# A minibinder for an L,D-TPase catalytic domain-containing protein

The target is an L,D-TPase catalytic domain-containing protein.

Target sequence: MSLSRRGLLLGLSALLAGCSTNGPNHAANYASLPDEKFPLPAMPLEKIKPELRRQEVAYATPYDAGTIVVDTPARRLYHVLGEGRAMRYGIGVGRNGYALAGSAYIGRKAEWPSWTPTDNMIRRDPDRNLKYAGGVPGGPNNPLGARAIYLYQNGNDTMFRIHGTTQPWSIGQAMSSGCVRMLNHDVVHLFERATVGGRVVVLQA

Starting binder: MSFDWKKIYPTEEERREALREYFTSFFEYAKLAGVTTEEEVYKLPFGYPDPDISDLDFKELFDEVFDEFKEEYLNQ

Modelled complex:
């Protein structure tokens, strides 16, 4: 009986499994998402600095598996996997990303969230923002991007959001409005693995 | 917790360095996107930093550093 068919299938399966999920250099992690309500085109790896691409890392932490740790000084987010491992994502941090410290939990999540400019944004630039005072529906031009994760403390909305972006160059930076930004591909990945009620810890300097 | 930029970047030099890092990243993205003209630079979804900084030296620094990087980029 032919040994070569079984060997080929094993080899092919191992190669496919080895290429797709955990390191920084796998283009499949940023492949197009055509089934999204608003399709996301592929993000070429060369547009993402290697240290900002999502990747599994060693991460010694006192926090349980499933905890999201937002490290604002480092501009990184860690989804704790357990056993000294985490998925690390690059983040951008806006002014409001410094307004919360300590433990919170995910109060709700939204796909393609709506967005409303703050009262300050409307007051300071009404020509740009007043037309949006009733809200902007989710979509490719919405500043929250593909997903939002909303943080609560003691039953109250903290106004702290982890969300996507229309400004991918701002990932890795601490120079924007908003709270915590992620590449849209990365926030979709985190969102699928994040649970309402799950713990989020926000670290500040 | 404070979200005042002066708590995060307490000196002008720290604010300038943060702006240089931001615009380095912005114009690297512009290059990869094939942007070659001033009109195209302004058409990128240009992330104006939080409007709340408009009354601080930071807005003037923002515009100053942007103009420096834009001139360098367009003259290459």
């Amino acid at each position: 009986m032919s040994l070569s068919r079984r060997g080929l299938l094993l080899g092919l399966s191992a190669l496919l499994a080895g290429c797709s999920t955990n390191g920084p250099n796998h283009a499949a992690n940023y492949a197009s998402l055509p089934d999204e309500k608003f399709p996301l085109p592929a993000m070429p790896l060369e547009k993402i600095k290697p240290e900002l691409r999502r990747q599994e890392v060693a991460y010694a932490t006192p926090y349980d598996a499933g905890t999201i740790v937002v490290d604002t000084p480092a501009r990184r987010l860690y989804h704790v996997l357990g056993e000294g491992r985490a998925m690390r994502y690059g983040i951008g941090v806006g002014r409001n990303g410094y307004a919360l410290a300590g433990s919170a939990y995910i109060g709700r999540k939204a796909e393609w969230p709506s967005w409303t400019p703050t009262d300050n944004m409307i007051r300071r630039d009404p020509d740009r923002n007043l037309k949006y005072a009733g809200g902007v529906p989710g979509g490719p031009n919405n500043p929250l991007g593909a997903r939002a994760i909303y943080l609560y403390q003691n039953g109250n909305d903290t106004m702290f959001r982890i969300h996507g972006t229309t400004q991918p160059w701002s990932i890795g930076q601490a120079m924007s409005s908003g709270c915590v930004r992620m590449l849209n591909h990365d926030v979709v990945h985190l969102f699928e693995r994040a649970t309402v009620g799950g713990r989020v810890v926000v670290l500040q300097a | 917790m404070s979200f005042d930029w002066k708590k995060i970047y307490p000196t002008e030099e720290e604010r300038r360095e943060a702006l240089r890092e931001y615009f380095t990243s912005f114009f690297e993205y512009a290059k990869l996107a094939g942007v070659t003209t001033e009109e195209e630079v302004y058409k990128l979804p240009f992330g104006y930093p939080d409007p709340d900084i408009s009354d601080l030296d930071f807005k003037e620094l923002f515009d100053e550093v942007f103009d420096e990087f834009k001139e360098e980029y367009l003259n290459q």

All structures and effects described here come from computation, and none has been measured by experiment.

## The binder's loops and helices

The first step makes two replacements in the starting binder, Ile8Arg and Pro45Asp, upon which the complex is predicted to form less readily. Originally, Ile8 in the N-terminal loop rests against target Tyr98, and Pro45 in helix 2 against target Trp169. The variant cannot be placed reliably on the target. Putting charges at these nonpolar contacts may be the cost, though the two effects cannot be separated. The starting design remains the running best.

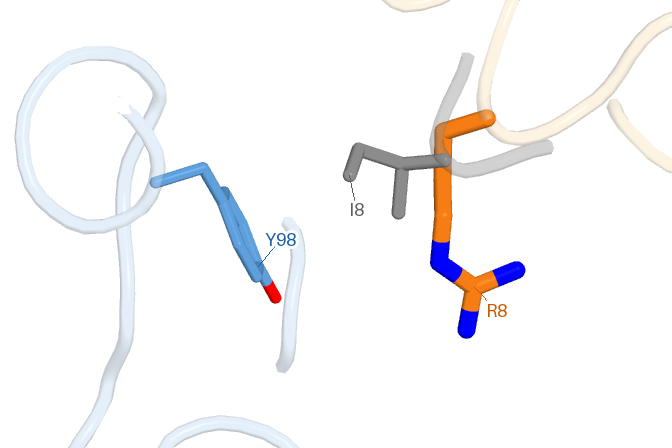
Ile8Arg beside target Tyr98, with the old side chain in gray, the new one in orange and the target in blue. In every panel, a dashed line is a polar contact in that particular model; the description keeps to bonds found in a majority of the models.

For the binder carrying Glu21Met and Tyr48Asn, predicted association is disfavored relative to the running best. Glu21 in helix 1 lies against target Gln173, while loop residue Tyr48 only grazes target Arg128. One replacement removes a charge and the other an aromatic ring, but with no dependable model of the new complex, the contacts do not say which matters.

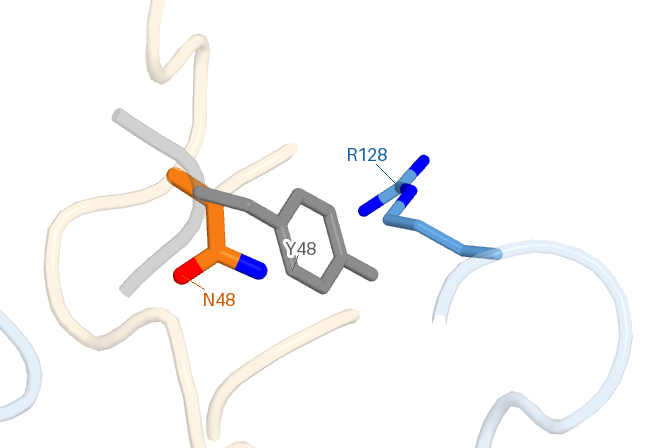
Tyr48Asn near target Arg128, with the variant laid onto the earlier pose.

Introduced together, Ile8Tyr and Asp50Gln are a large setback for predicted binding. The first puts a bulkier ring at the contact with target Tyr98. The second neutralizes a loop residue that brushes target Ser176 and Ser177. No clear binding mode emerges, so crowding at position 8 and loss of the carboxylate at position 50 both remain possible causes.

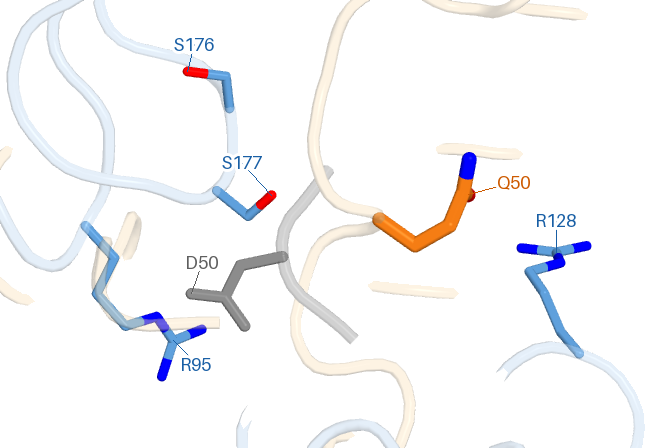
Asp50Gln laid onto the earlier pose, with target Arg95, Arg128, Ser176 and Ser177.

Upon Leu32Gln alone, the complex is expected to form less readily. Leu32 in helix 1 leans on target Lys47, and the variant's position on the target is uncertain. A lysine has a long hydrocarbon stem beneath its charge, which probably suits leucine better than a polar amide.

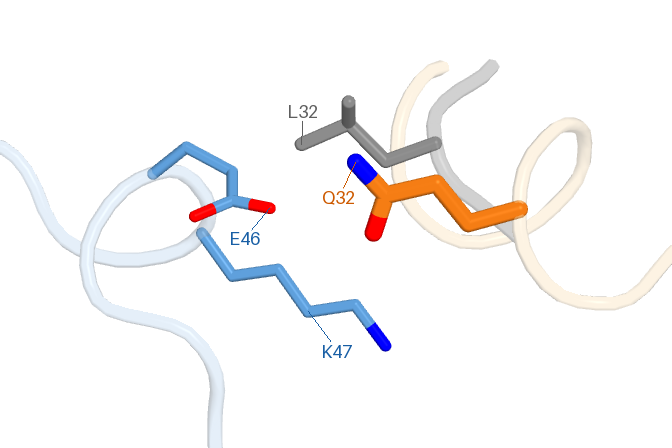
Leu32Gln next to target Glu46 and Lys47.

For the binder carrying Tyr22Phe, modelled association is less favorable than for the running best. Tyr22 in helix 1 sits among target Trp169, Gln173 and Met175 and hydrogen-bonds to Trp169. Phenylalanine keeps the ring and lacks only the hydroxyl, yet it gives no trustworthy placement. This suggests that the hydrogen bond contributes something that aromatic packing cannot supply.

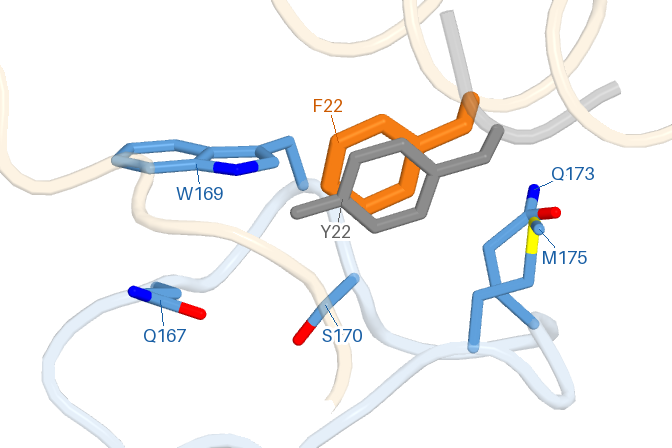
Tyr22Phe among target Gln167, Trp169, Ser170, Gln173 and Met175.

## Around target Arg95 and Lys47

Introduced into the starting binder, Phe3Leu is a neutral change for predicted binding. Phe3 in the N-terminal loop lies along target Arg95, whereas leucine meets target Tyr98, and binder Tyr9 gains contact with target Met175. One hydrophobic contact seems to substitute for another. The replacement is not carried forward.

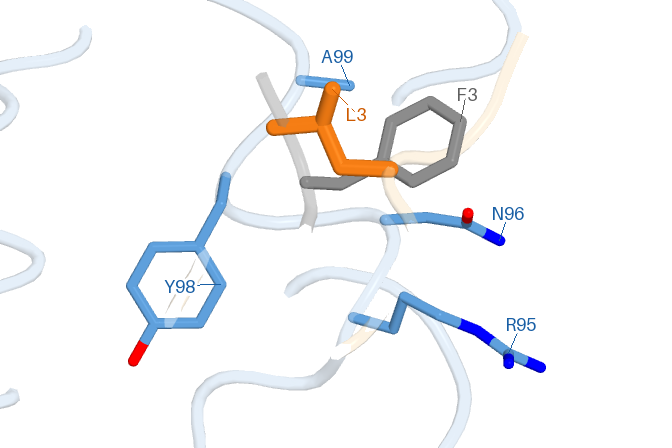
Phe3Leu with target Arg95, Asn96, Tyr98 and Ala99.

Upon Ala33Glu, the complex is predicted to form more readily. Ala33 in helix 1 has no lasting contact with the target, but the longer, negatively charged glutamate forms a salt bridge with target Lys47. Elsewhere, binder Tyr9 gains packing against target Met175, and binder Asp52 loses its salt bridge to target Arg124. The new charge pair is the likeliest source of the gain. This design becomes the running best.

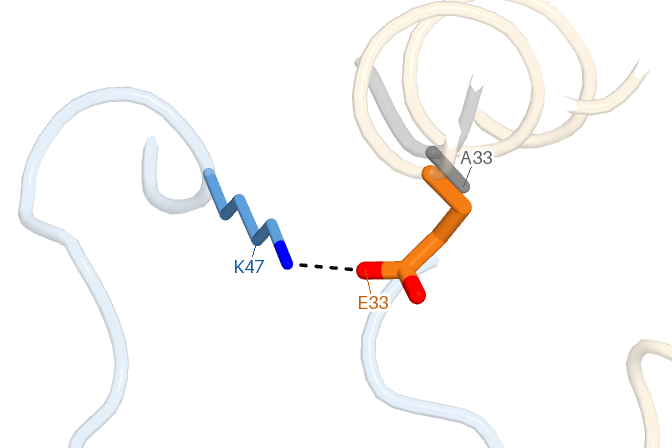
Ala33Glu beside target Lys47.

For the binder that adds Ser2Glu and Leu56Glu, computed association is disfavored relative to the new running best. Loop position 2 makes no stable contact before or after, and loop position 56 loses its faint touch on target Met175. The binder also shifts: its Pro49 reaches Met175, its Asp50 takes over from Asp55 in pairing with target Arg95, and its Glu21 leaves target Gln173. The rearrangement may explain the result, but neither replacement can be singled out, and the pair is dropped.

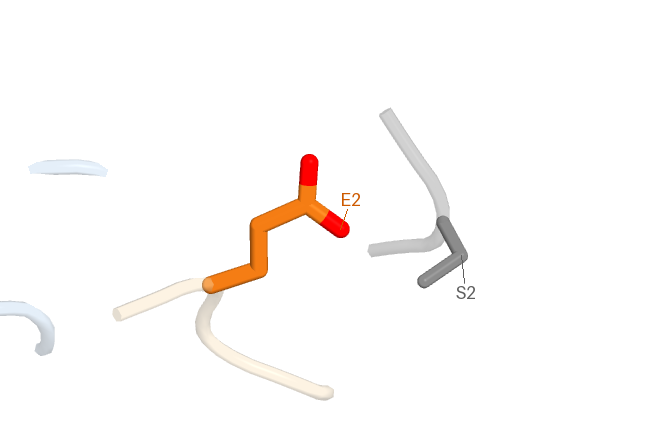
Ser2Glu, with the old binder laid onto the new pose and no target residue close enough to draw.

Introduced into the running best, Phe3Tyr leaves expected binding about the same. Here either ring contacts target Arg95 and Tyr98. The tyrosine variant adds a backbone hydrogen bond to Arg95 and brings binder Asp52 against target Ser177, but binder Glu21 parts from target Gln173 and binder Asp55 loses its salt bridge to Arg95. Gains and losses appear to cancel, and Phe3 stays.

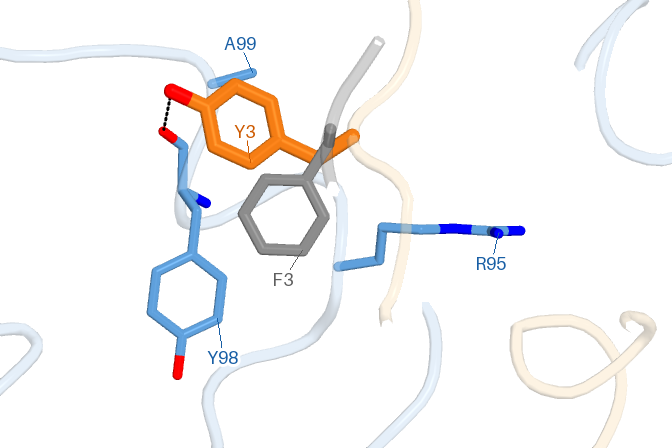
Phe3Tyr with target Arg95, Tyr98 and Ala99.

## The binder's acidic loop and helix 1

Upon Asp50Met and Ile53Val, the modelled complex forms far less readily. Both sit in the loop after helix 2, where Asp50 only skims target Gln167 and Ile53 has no regular partner. The variant has no reliable placement, and such sparse contacts do not explain so large an effect. Still, as with Asp50Gln, losing this carboxylate accompanies a steep drop, which hints that the loop depends on it.

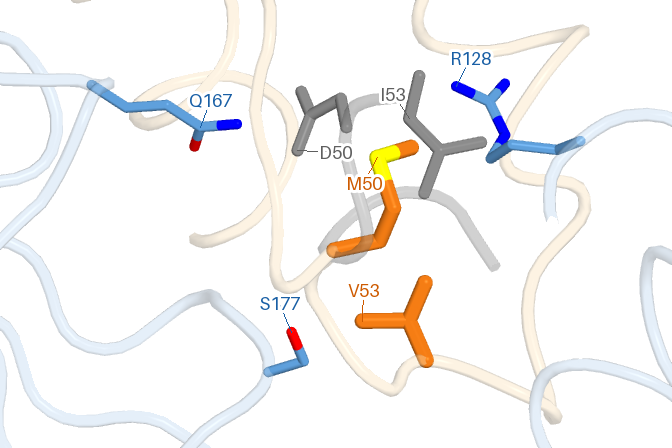
Asp50Met and Ile53Val laid onto the earlier pose, with target Arg128, Gln167 and Ser177.

For the binder carrying Leu32Asp and Asp55Glu, predicted association is strongly disfavored. In the running best, Leu32 contacts target Glu46 and Lys47, and loop residue Asp55 lies against target Arg95 in a salt bridge. The new geometry is unresolved. Aspartate at 32 would remove nonpolar surface and put a like charge near Glu46, while glutamate at 55 keeps its charge but may be too long. Either could contribute.

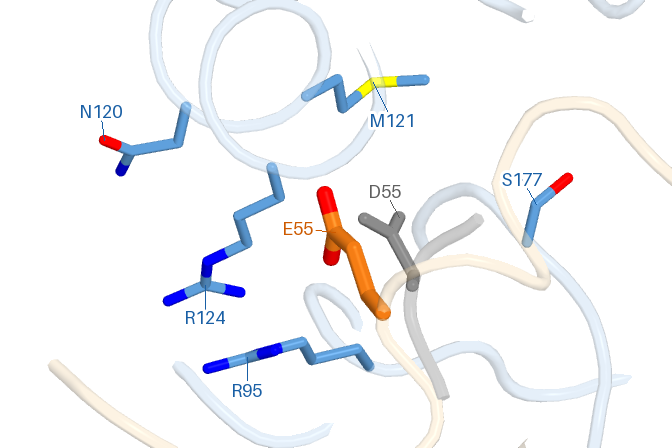
Asp55Glu with target Arg95, Asn120, Met121, Arg124 and Ser177.

Introduced as a pair, Phe26Glu and Leu32Gln are a major setback for computed binding. Phe26 in helix 1 presses against target Trp169, Leu32 lies by target Glu46 and Lys47, and the variant finds no convincing orientation. Leu32Gln is already unfavorable alone in the starting binder. The larger drop here suggests a further cost from trading an aromatic ring for a carboxylate, which is expensive to shield from water.

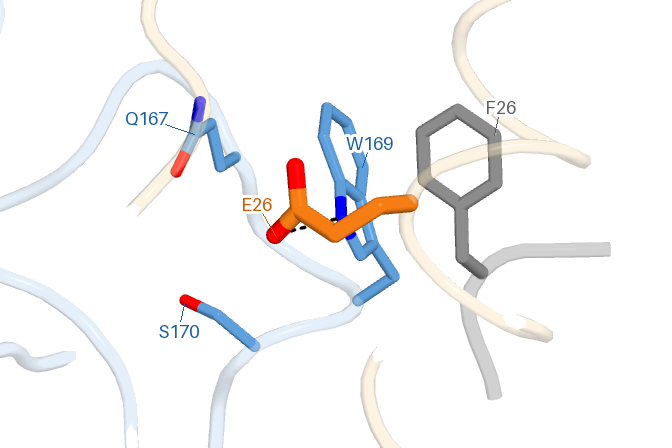
Phe26Glu with target Gln167, Trp169 and Ser170.

## Around target Arg95, Trp169 and Met175

Upon Ser2Glu and Tyr48His, the complex is predicted to form far more readily. Ser2 has no steady partner, but Glu2 now touches target Arg95 and Asn120 and forms salt bridges with target Arg95 and Arg124. Tyr48 contacts target Val136 and Asn141, whereas the smaller histidine meets target Thr166. Binder Ala18 also reaches target Met175 and binder Asp57 pairs with Arg95, while binder Glu21 leaves target Gln173.

An acid suits this arginine-rich patch, yet the same Glu2 makes no stable contact when combined with Leu56Glu. Its value probably depends on how the rest of the binder sits, and neither replacement can take sole credit. Both join Glu33 in the running best.

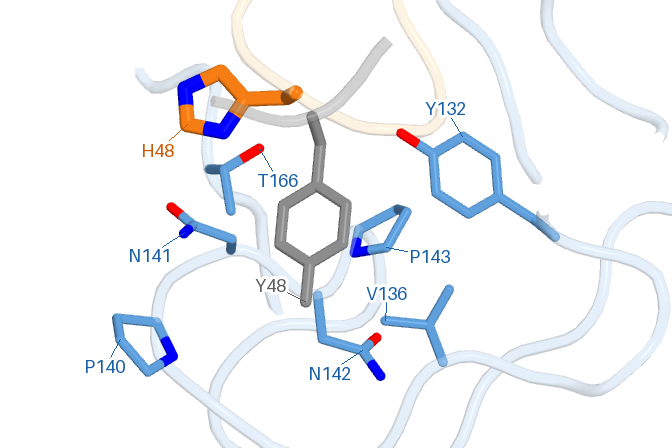
Tyr48His among target Tyr132, Val136, Asn141, Pro143 and Thr166.

For the binder carrying Phe3Ile and Pro45Phe, modelled association is favored over the running best. Ile3 keeps the backbone hydrogen bond to target Arg95 and the packing against Arg95 and Tyr98, and it adds target Ala99. Position 45 exchanges a backbone hydrogen bond to target Gln167 for contact with target Trp169. Binder His48 and Asp50 now engage Gln167 and binder Ile8 reaches Arg95, although binder Ser54 loses a backbone hydrogen bond to target Arg124. Fuller hydrophobic packing at either site could account for the gain, and both replacements are kept.

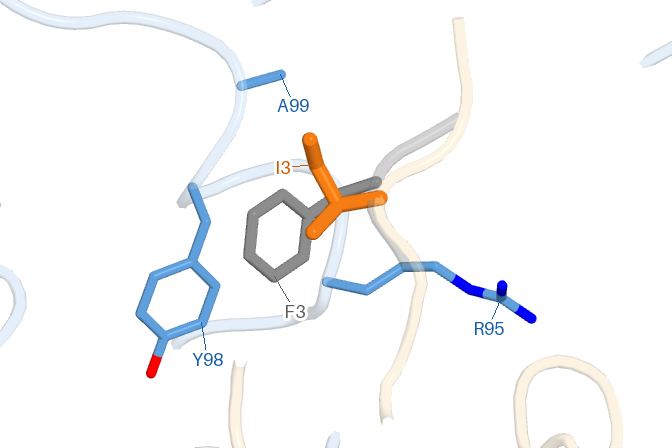
Phe3Ile with target Arg95, Tyr98 and Ala99.

Introduced into this binder, Leu19Gln and Glu28Leu are a severe setback for predicted binding. Both lie in helix 1, where Leu19 nestles against target Met175 and Glu28 scarcely reaches target Lys49. The variant cannot be positioned with confidence. A polar amide is plausibly a poor partner for methionine, though losing an acid near a lysine may also matter. Neither replacement is retained.

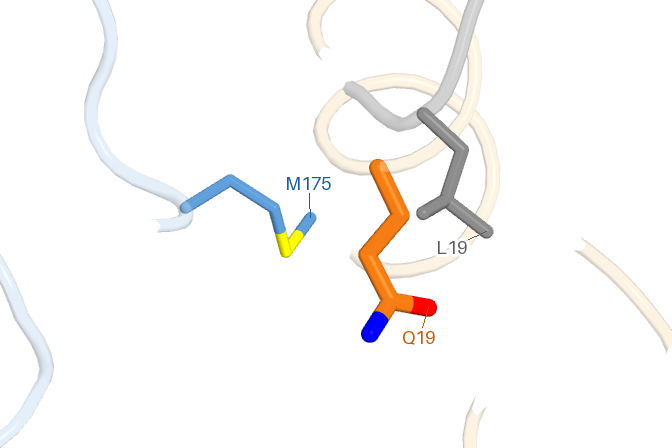
Leu19Gln beside target Met175, with the variant laid onto the earlier pose.

Upon Asp55Leu, the complex is expected to form less readily. Asp55 forms salt bridges with target Arg95 and Arg124, makes a backbone hydrogen bond to Arg95 and touches target Ser177. Leucine gives these up for contact with target Met175. Other contacts rearrange: binder Asp52 gains a hydrogen bond to target Ser176, for example, while binder Tyr22 comes away from Met175. The new contacts apparently do not repay the lost charge pairing, so Asp55 stays.

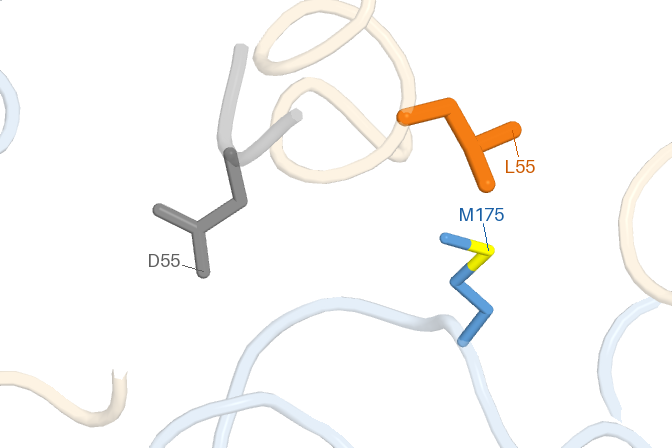
Asp55Leu near target Met175, with the old binder laid onto the new pose.

## The whole interface

The best design overall carries Ser2Glu, Phe3Ile, Ala33Glu, Pro45Phe and Tyr48His, and its predicted binding is far better than that of the start.

Final binder: MEIDWKKIYPTEEERREALREYFTSFFEYAKLEGVTTEEEVYKLFFGHPDPDISDLDFKELFDEVFDEFKEEYLNQ

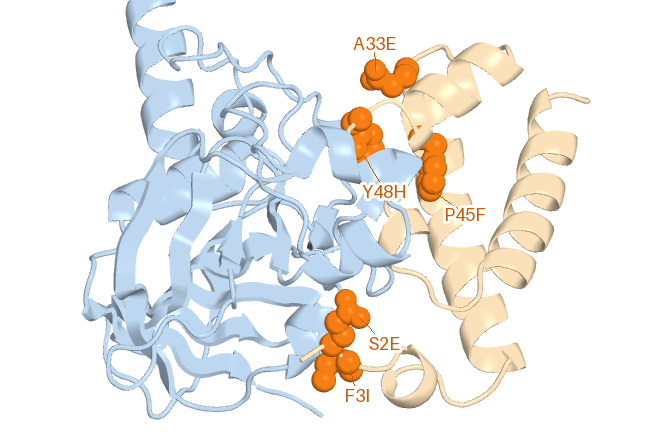
The final complex, with the target pale blue, the binder pale orange and the side chains that differ from the start as orange spheres.

The predictions favor a hydrophobic, largely aromatic center. Binder Tyr22, Phe26, Tyr29, Leu44 and Phe45 surround target Trp169, with Tyr22 keeping its hydroxyl, while binder Trp5, Tyr9, Leu19 and Phe58 cover target Met175. Binder position 3 is more permissive and accepts aliphatic or aromatic side chains.

Around this center, they favor acids that reach the target's basic residues: binder Glu33 for Lys47, and binder Glu2, Asp55 and Asp57 for the Arg95 and Arg124 patch. Replacements made singly support an acid at 33 and 55, leucine at 32 and tyrosine at 22. The case for Glu2, Ile3, Phe45, His48 and Asp50 rests on paired changes.

The predictions argue against a polar residue at 32, leucine at 55 and removing the Tyr22 hydroxyl. With less certainty, they also argue against polar or charged side chains at 19, 26 and 45, larger residues at 8, and neutralizing Asp50.